Interviewer: A tryptophan stands out on a helix of our target, a bacterial DUF2442 domain-containing protein, with this sequence: MTTRAVSVNFDDDAMWVALEDGRTIGVPLAWFPRLLGASAEERAAVEISPFGLHWAGLDEDISLS

The starting binder is an antibody Fv: VH: QVQLVQSGAEVKKPGSSVKVSCKASGGTIIDYPINWVRQAPGQGLEWMGGIIQIFDATNYAQKFQGRVTITADKSTSTAYMELSSLRSEDTAVYYCARGNYDASGPFIPMDVWGQGTTVTVSS VL: QSVLTQPPSASGTPGQRVTISCSGSSSNTRFKFVNWYQQLPGTAPKLLIYDNNKRPSGVPDRFSGSKSGTSASLAISGLQSEDEADYYCAAWSRKHGGMVFGGGIKLTVL

Where do they meet?

Designer: Numbering runs sequentially along each chain; H: and L: mark the heavy and light chains, and target residues have no prefix. That tryptophan, W31, meets H:I52, H:N59 and L:G97, while H:F55 lies against V17, I25, V27, I62 and L64. All structures and outcomes here are computed, not measured.

Interviewer: Should H:F55N be considered a gain-of-binding candidate?

Designer: No, it is predicted to lose binding. In CDR-H2, asparagine trades that hydrophobic patch for contact with F32 and hydrogen bonds to the D61 and S63 backbones. The pose shifts, and H:D31 loses its salt bridge to R23. The new bonds apparently cannot replace the ring's packing.

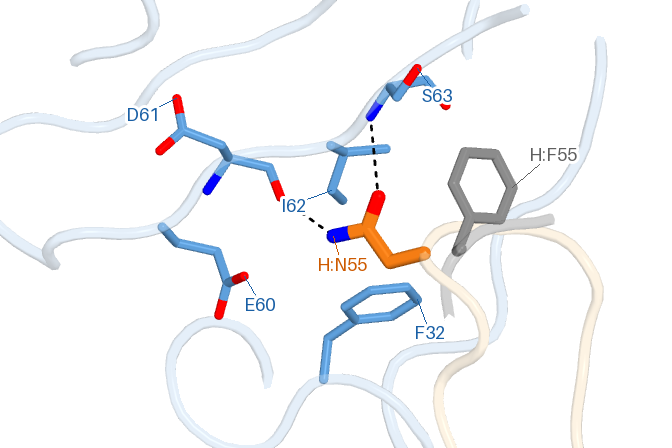
H:F55N near F32, D61 and S63, with the old side chain gray, the new one orange and target residues blue. Throughout, dashed lines are the polar contacts of just the one model drawn; only those that persist from model to model count as bonds in the text.

Interviewer: Is binding lost with H:P106Y?

Designer: Yes, predicted binding declines sharply. This CDR-H3 proline rests on D13 and A14. The candidate cannot be placed reliably, so a need for proline's compactness or rigidity is only an inference.

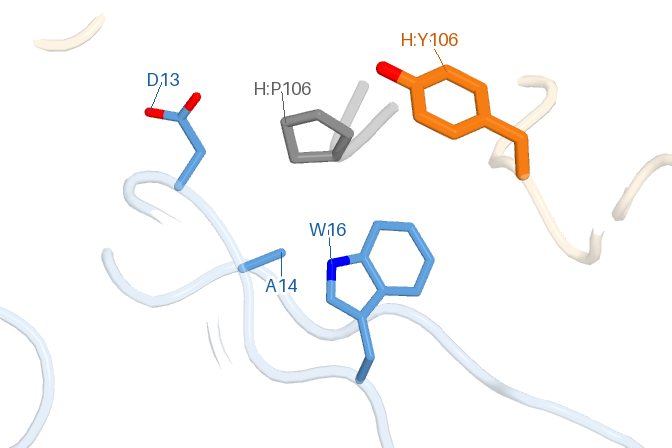
H:P106Y laid onto the earlier pose, beside D13, A14 and W16.

Interviewer: Is H:G50D/H:I54R a gain or a loss?

Designer: Seemingly a large loss, as modelled, with no dependable pose. In the current lead, H:G50 grazes W31, while H:I54 contacts I25 and L64 and bonds to the S65 backbone. Either new charge could suit these nonpolar surroundings poorly.

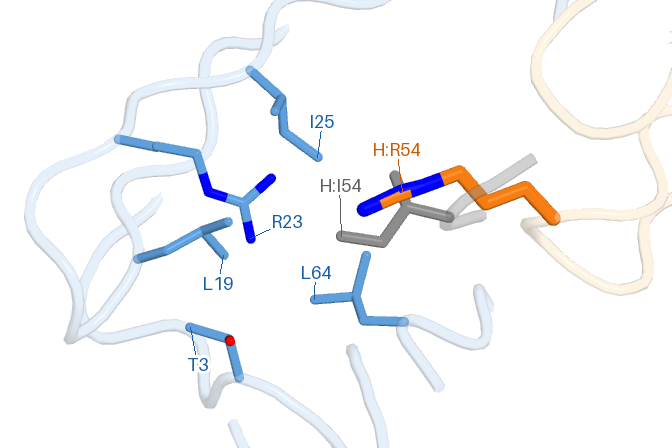
H:I54R near R23, I25 and L64.

Interviewer: Imagine the current lead with only H:T58N/H:F107R changed. How does its affinity compare?

Designer: Predicted affinity is higher, and this becomes the current lead. H:F107 has no steady partner, whereas arginine forms salt bridges from CDR-H3 to D11 and D13. Either residue at H:58 only brushes W31. Charge pairing is the likely reason, though neither substitution is isolated.

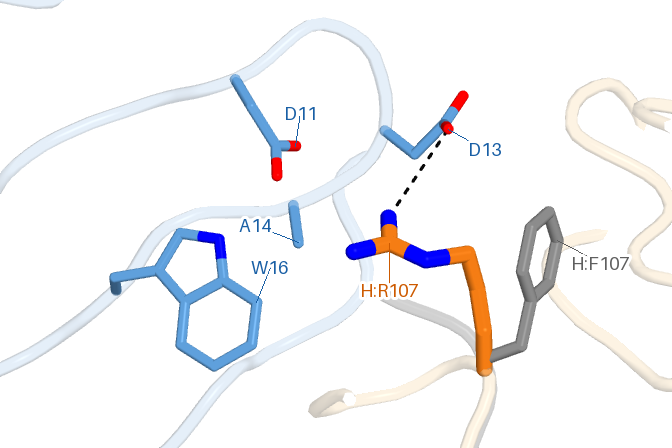
H:F107R near D11, D13 and W16.

Interviewer: Claim: H:I30D binds better than the current lead. Agree or disagree?

Designer: Disagree; it is expected to bind worse. Neither residue at this CDR-H1 position steadily touches the target, so contacts leave the loss unexplained.

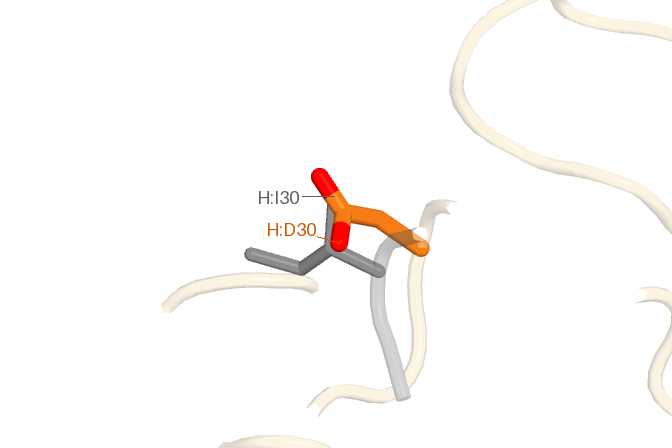
H:I30D, with no target residue close enough to draw.

Interviewer: True or false: H:I30D/H:Y101L would outperform the current lead.

Designer: False, it is predicted to underperform. H:Y101 lies against I25 and G26; leucine keeps I25 and makes a backbone hydrogen bond with G26. H:D30 still has no partner and, being unfavorable alone, may account for the loss.

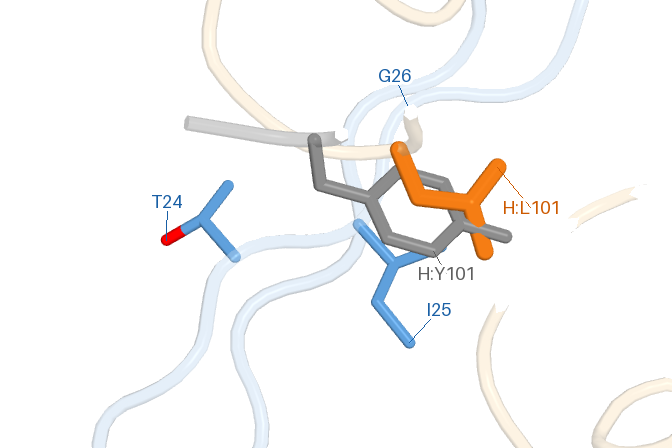
H:Y101L beside T24, I25 and G26.

Interviewer: Does H:N58D/H:R107K count as a gain?

Designer: No, it loses modelled binding. Lysine keeps the D11 bridge and touches W16 but gives up D13, while H:58 still only brushes W31. Arginine's broader charged group may span both aspartates better, though the added acid could also matter.

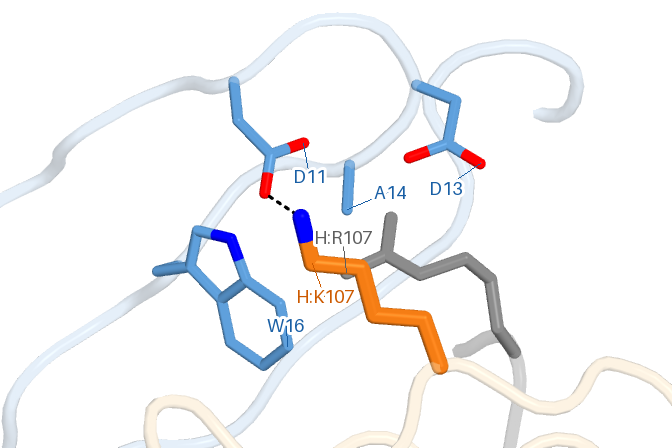
H:R107K near D11, D13 and W16.

Interviewer: Is binding lost with H:I51W/H:F55Y?

Designer: Yes, computed binding falls steeply, and no trustworthy pose emerges. H:I51 scarcely reaches W31, and tryptophan there may distort CDR-H2. Tyrosine would bring a hydroxyl into the hydrophobic patch around H:F55. Either could be responsible.

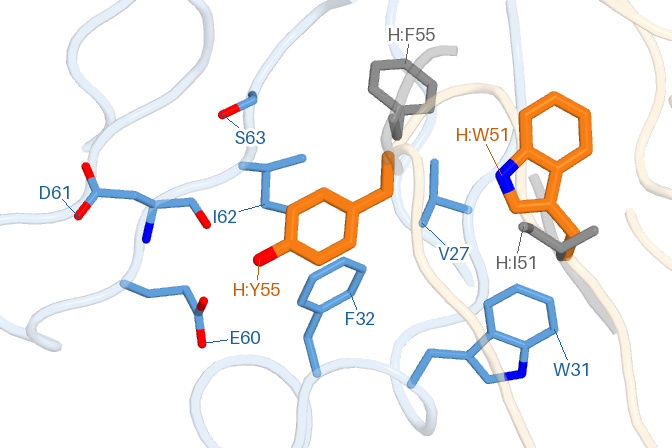
H:I51W/H:F55Y laid onto the earlier pose, near V27, W31, F32 and I62.

Interviewer: In your view, is H:P33L/H:I108F a gain or a loss?

Designer: A predicted gain, and both carry forward. Neither old residue holds a steady contact in the current lead. Now the CDR-H1 leucine meets W31, and the CDR-H3 phenylalanine covers G26 and P28. The larger side chains plausibly fill gaps, though their shares cannot be separated.

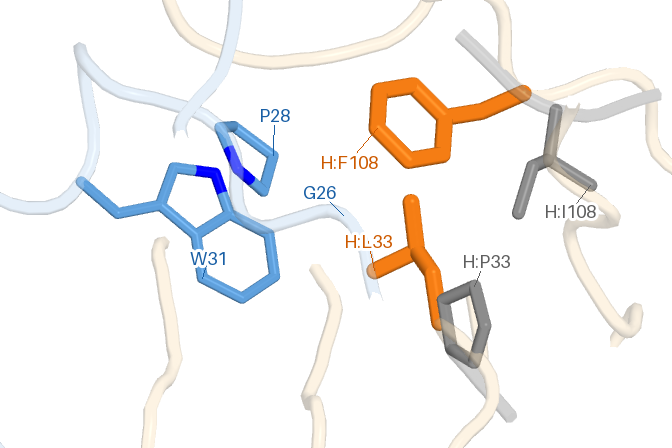
H:P33L/H:I108F with G26, P28 and W31.

Interviewer: Imagine H:Y101L alone on this lead. How does affinity compare?

Designer: It is predicted to be higher, making this the current lead. Leucine gives up tyrosine's contacts with W16 and T24, keeps I25, and bonds backbone to backbone with G26. H:A103 pairs likewise with T24, and H:F108 trades G26 for W16. The smaller residue seems to let the loop settle along the target strand, which suggests H:I30D hurt the earlier pairing.

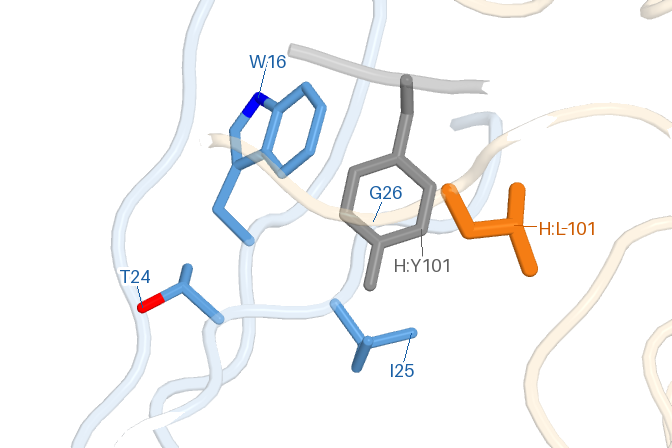
H:Y101L with W16, T24, I25 and G26.

Interviewer: Claim: H:S104K/L:W92L is a better binder. Agree?

Designer: Disagree; it is computed to be about equal, so the lead stays. Neither residue at H:104 engages the target, and leucine preserves the CDR-L3 contact with P28. H:R107 loses its D13 bridge here without evident net cost.

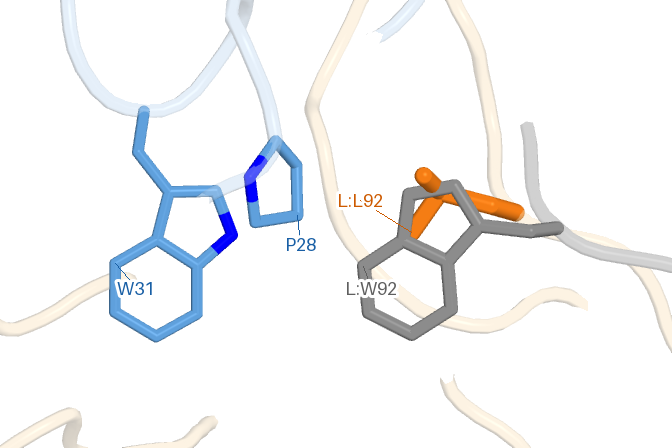
L:W92L beside P28 and W31.

Interviewer: True or false: H:Q53V/H:D102T would outperform the current lead.

Designer: False, it should underperform, by prediction. H:53 grazes S65 either way, and H:102 stays loosely near W16, T24 and I25 but no longer reaches R23. H:F108 loses A14 and W16, hinting at a disturbed CDR-H3.

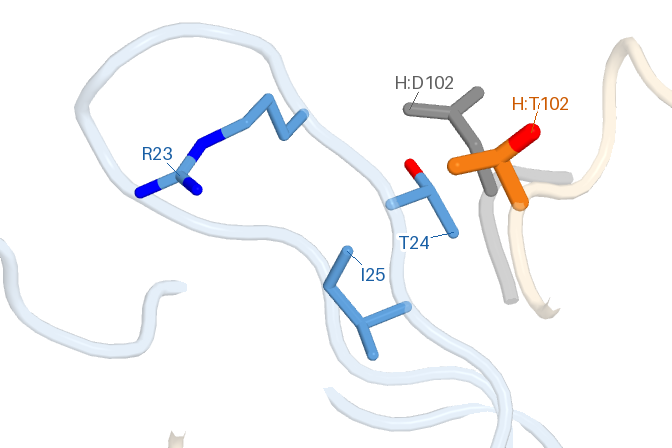
H:D102T near R23, T24 and I25.

Interviewer: Should H:S104K/L:T29I be considered a gain?

Designer: No, predicted binding is neutral, and neither is kept. Both positions lack steady contacts before and after. A salt bridge appears between L:R30 and D13, while L:R94 stops resting on D13.

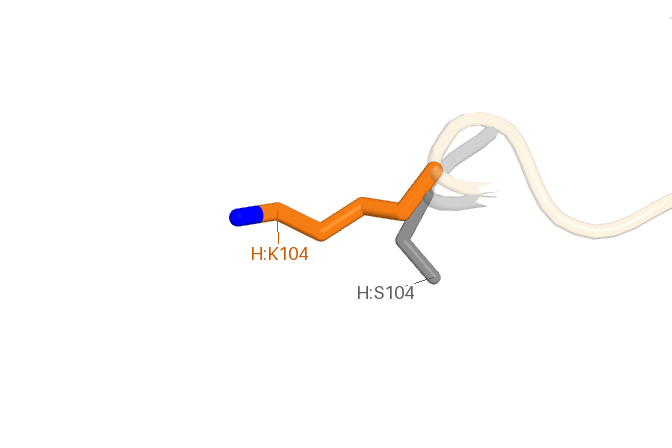
H:S104K, with no target residue near enough to show.

Interviewer: Is binding lost with H:T28I/H:S104K?

Designer: No, it is preserved in the model, and the lead is unchanged. Neither position engages the target with either side chain, which probably explains the tolerance.

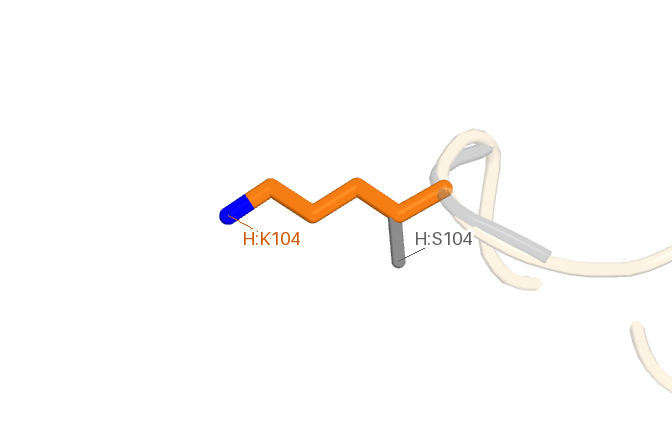
H:S104K, with no target residue in drawing range.

Interviewer: Is H:D102T alone a gain or a loss?

Designer: A predicted loss. Its light contacts with R23 and I25 disappear, as do the H:A103 bond to T24 and the H:F108 contact with W16. Threonine, branched close to the backbone, may unsettle the loop.

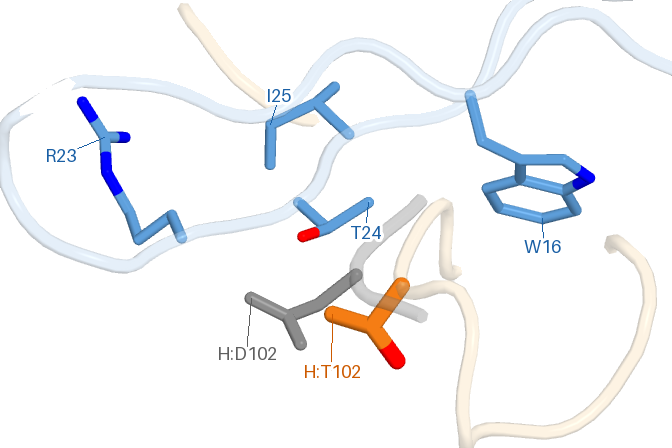
H:D102T with W16, R23, T24 and I25.

Interviewer: Imagine changing only H:G50I. How does affinity compare?

Designer: Predicted affinity is far lower. Isoleucine presses on W31, which glycine only grazes, but H:L33 loses W31, H:A57 loses F32, and H:L101 loses its G26 bond. Glycine apparently leaves room the interface needs.

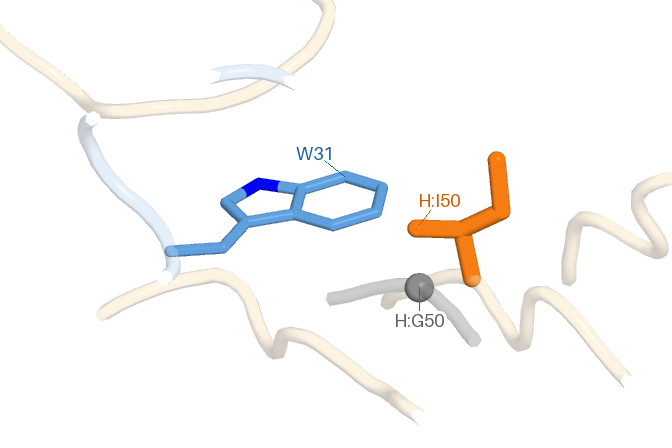
H:G50I beside W31.

Interviewer: Claim: H:D102Y/L:K95V binds better than the current lead. Agree or disagree?

Designer: Disagree; modelled binding is about equal, so the lead stands. Tyrosine turns glancing contacts with R23 and I25 into packing, while L:95 still just skims A30 and L36. An acid at H:102 therefore seems dispensable, although the partner substitution could mask a cost.

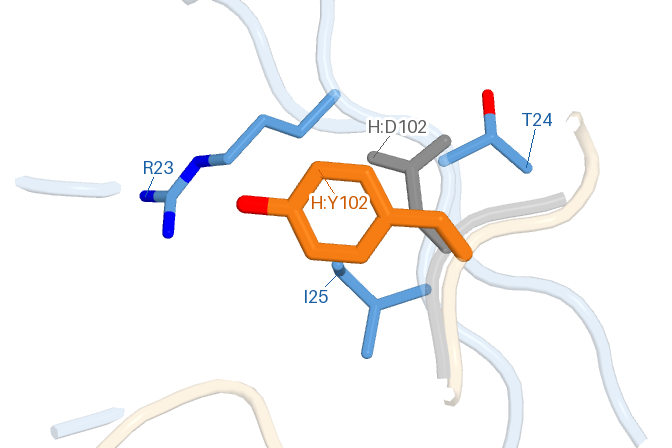
H:D102Y near R23, T24 and I25.

Interviewer: Which design comes out best overall?

Designer: The one carrying H:P33L/H:T58N/H:Y101L/H:F107R/H:I108F. It has a confidently modelled interface and is predicted to bind far better than the start: VH: QVQLVQSGAEVKKPGSSVKVSCKASGGTIIDYLINWVRQAPGQGLEWMGGIIQIFDANNYAQKFQGRVTITADKSTSTAYMELSSLRSEDTAVYYCARGNLDASGPRFPMDVWGQGTTVTVSS VL: QSVLTQPPSASGTPGQRVTISCSGSSSNTRFKFVNWYQQLPGTAPKLLIYDNNKRPSGVPDRFSGSKSGTSASLAISGLQSEDEADYYCAAWSRKHGGMVFGGGIKLTVL

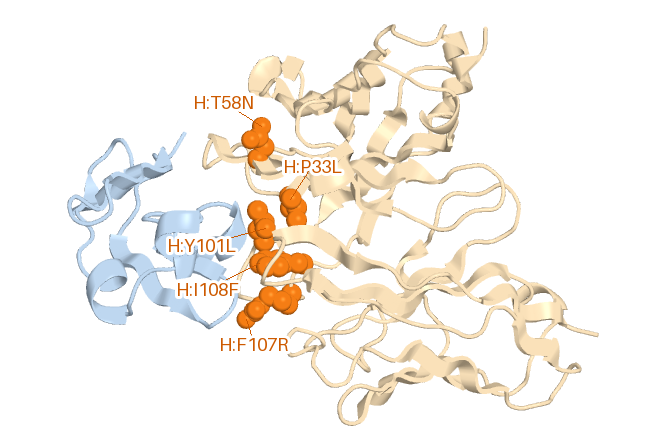
The final complex, with the target pale blue, the binder pale orange and side chains changed from the start as orange spheres.

Interviewer: What does this target want from a binder?

Designer: The predictions favor phenylalanine at H:55 on the hydrophobic patch, with H:I54 alongside, and H:L33 and H:I52 around W31, with glycine leaving space at H:50. In CDR-H3 they favor leucine at H:101, backbone pairing with T24 and G26, arginine at H:107 facing D11 and D13, and phenylalanine at H:108 against A14 and W16. Support for H:33, H:54, H:107 and H:108 comes only from paired substitutions.

They argue against asparagine at H:55, bulk at H:50, new charges in the nonpolar CDR-H2 contact, aspartate at H:30, threonine at H:102, and tyrosine in place of H:P106.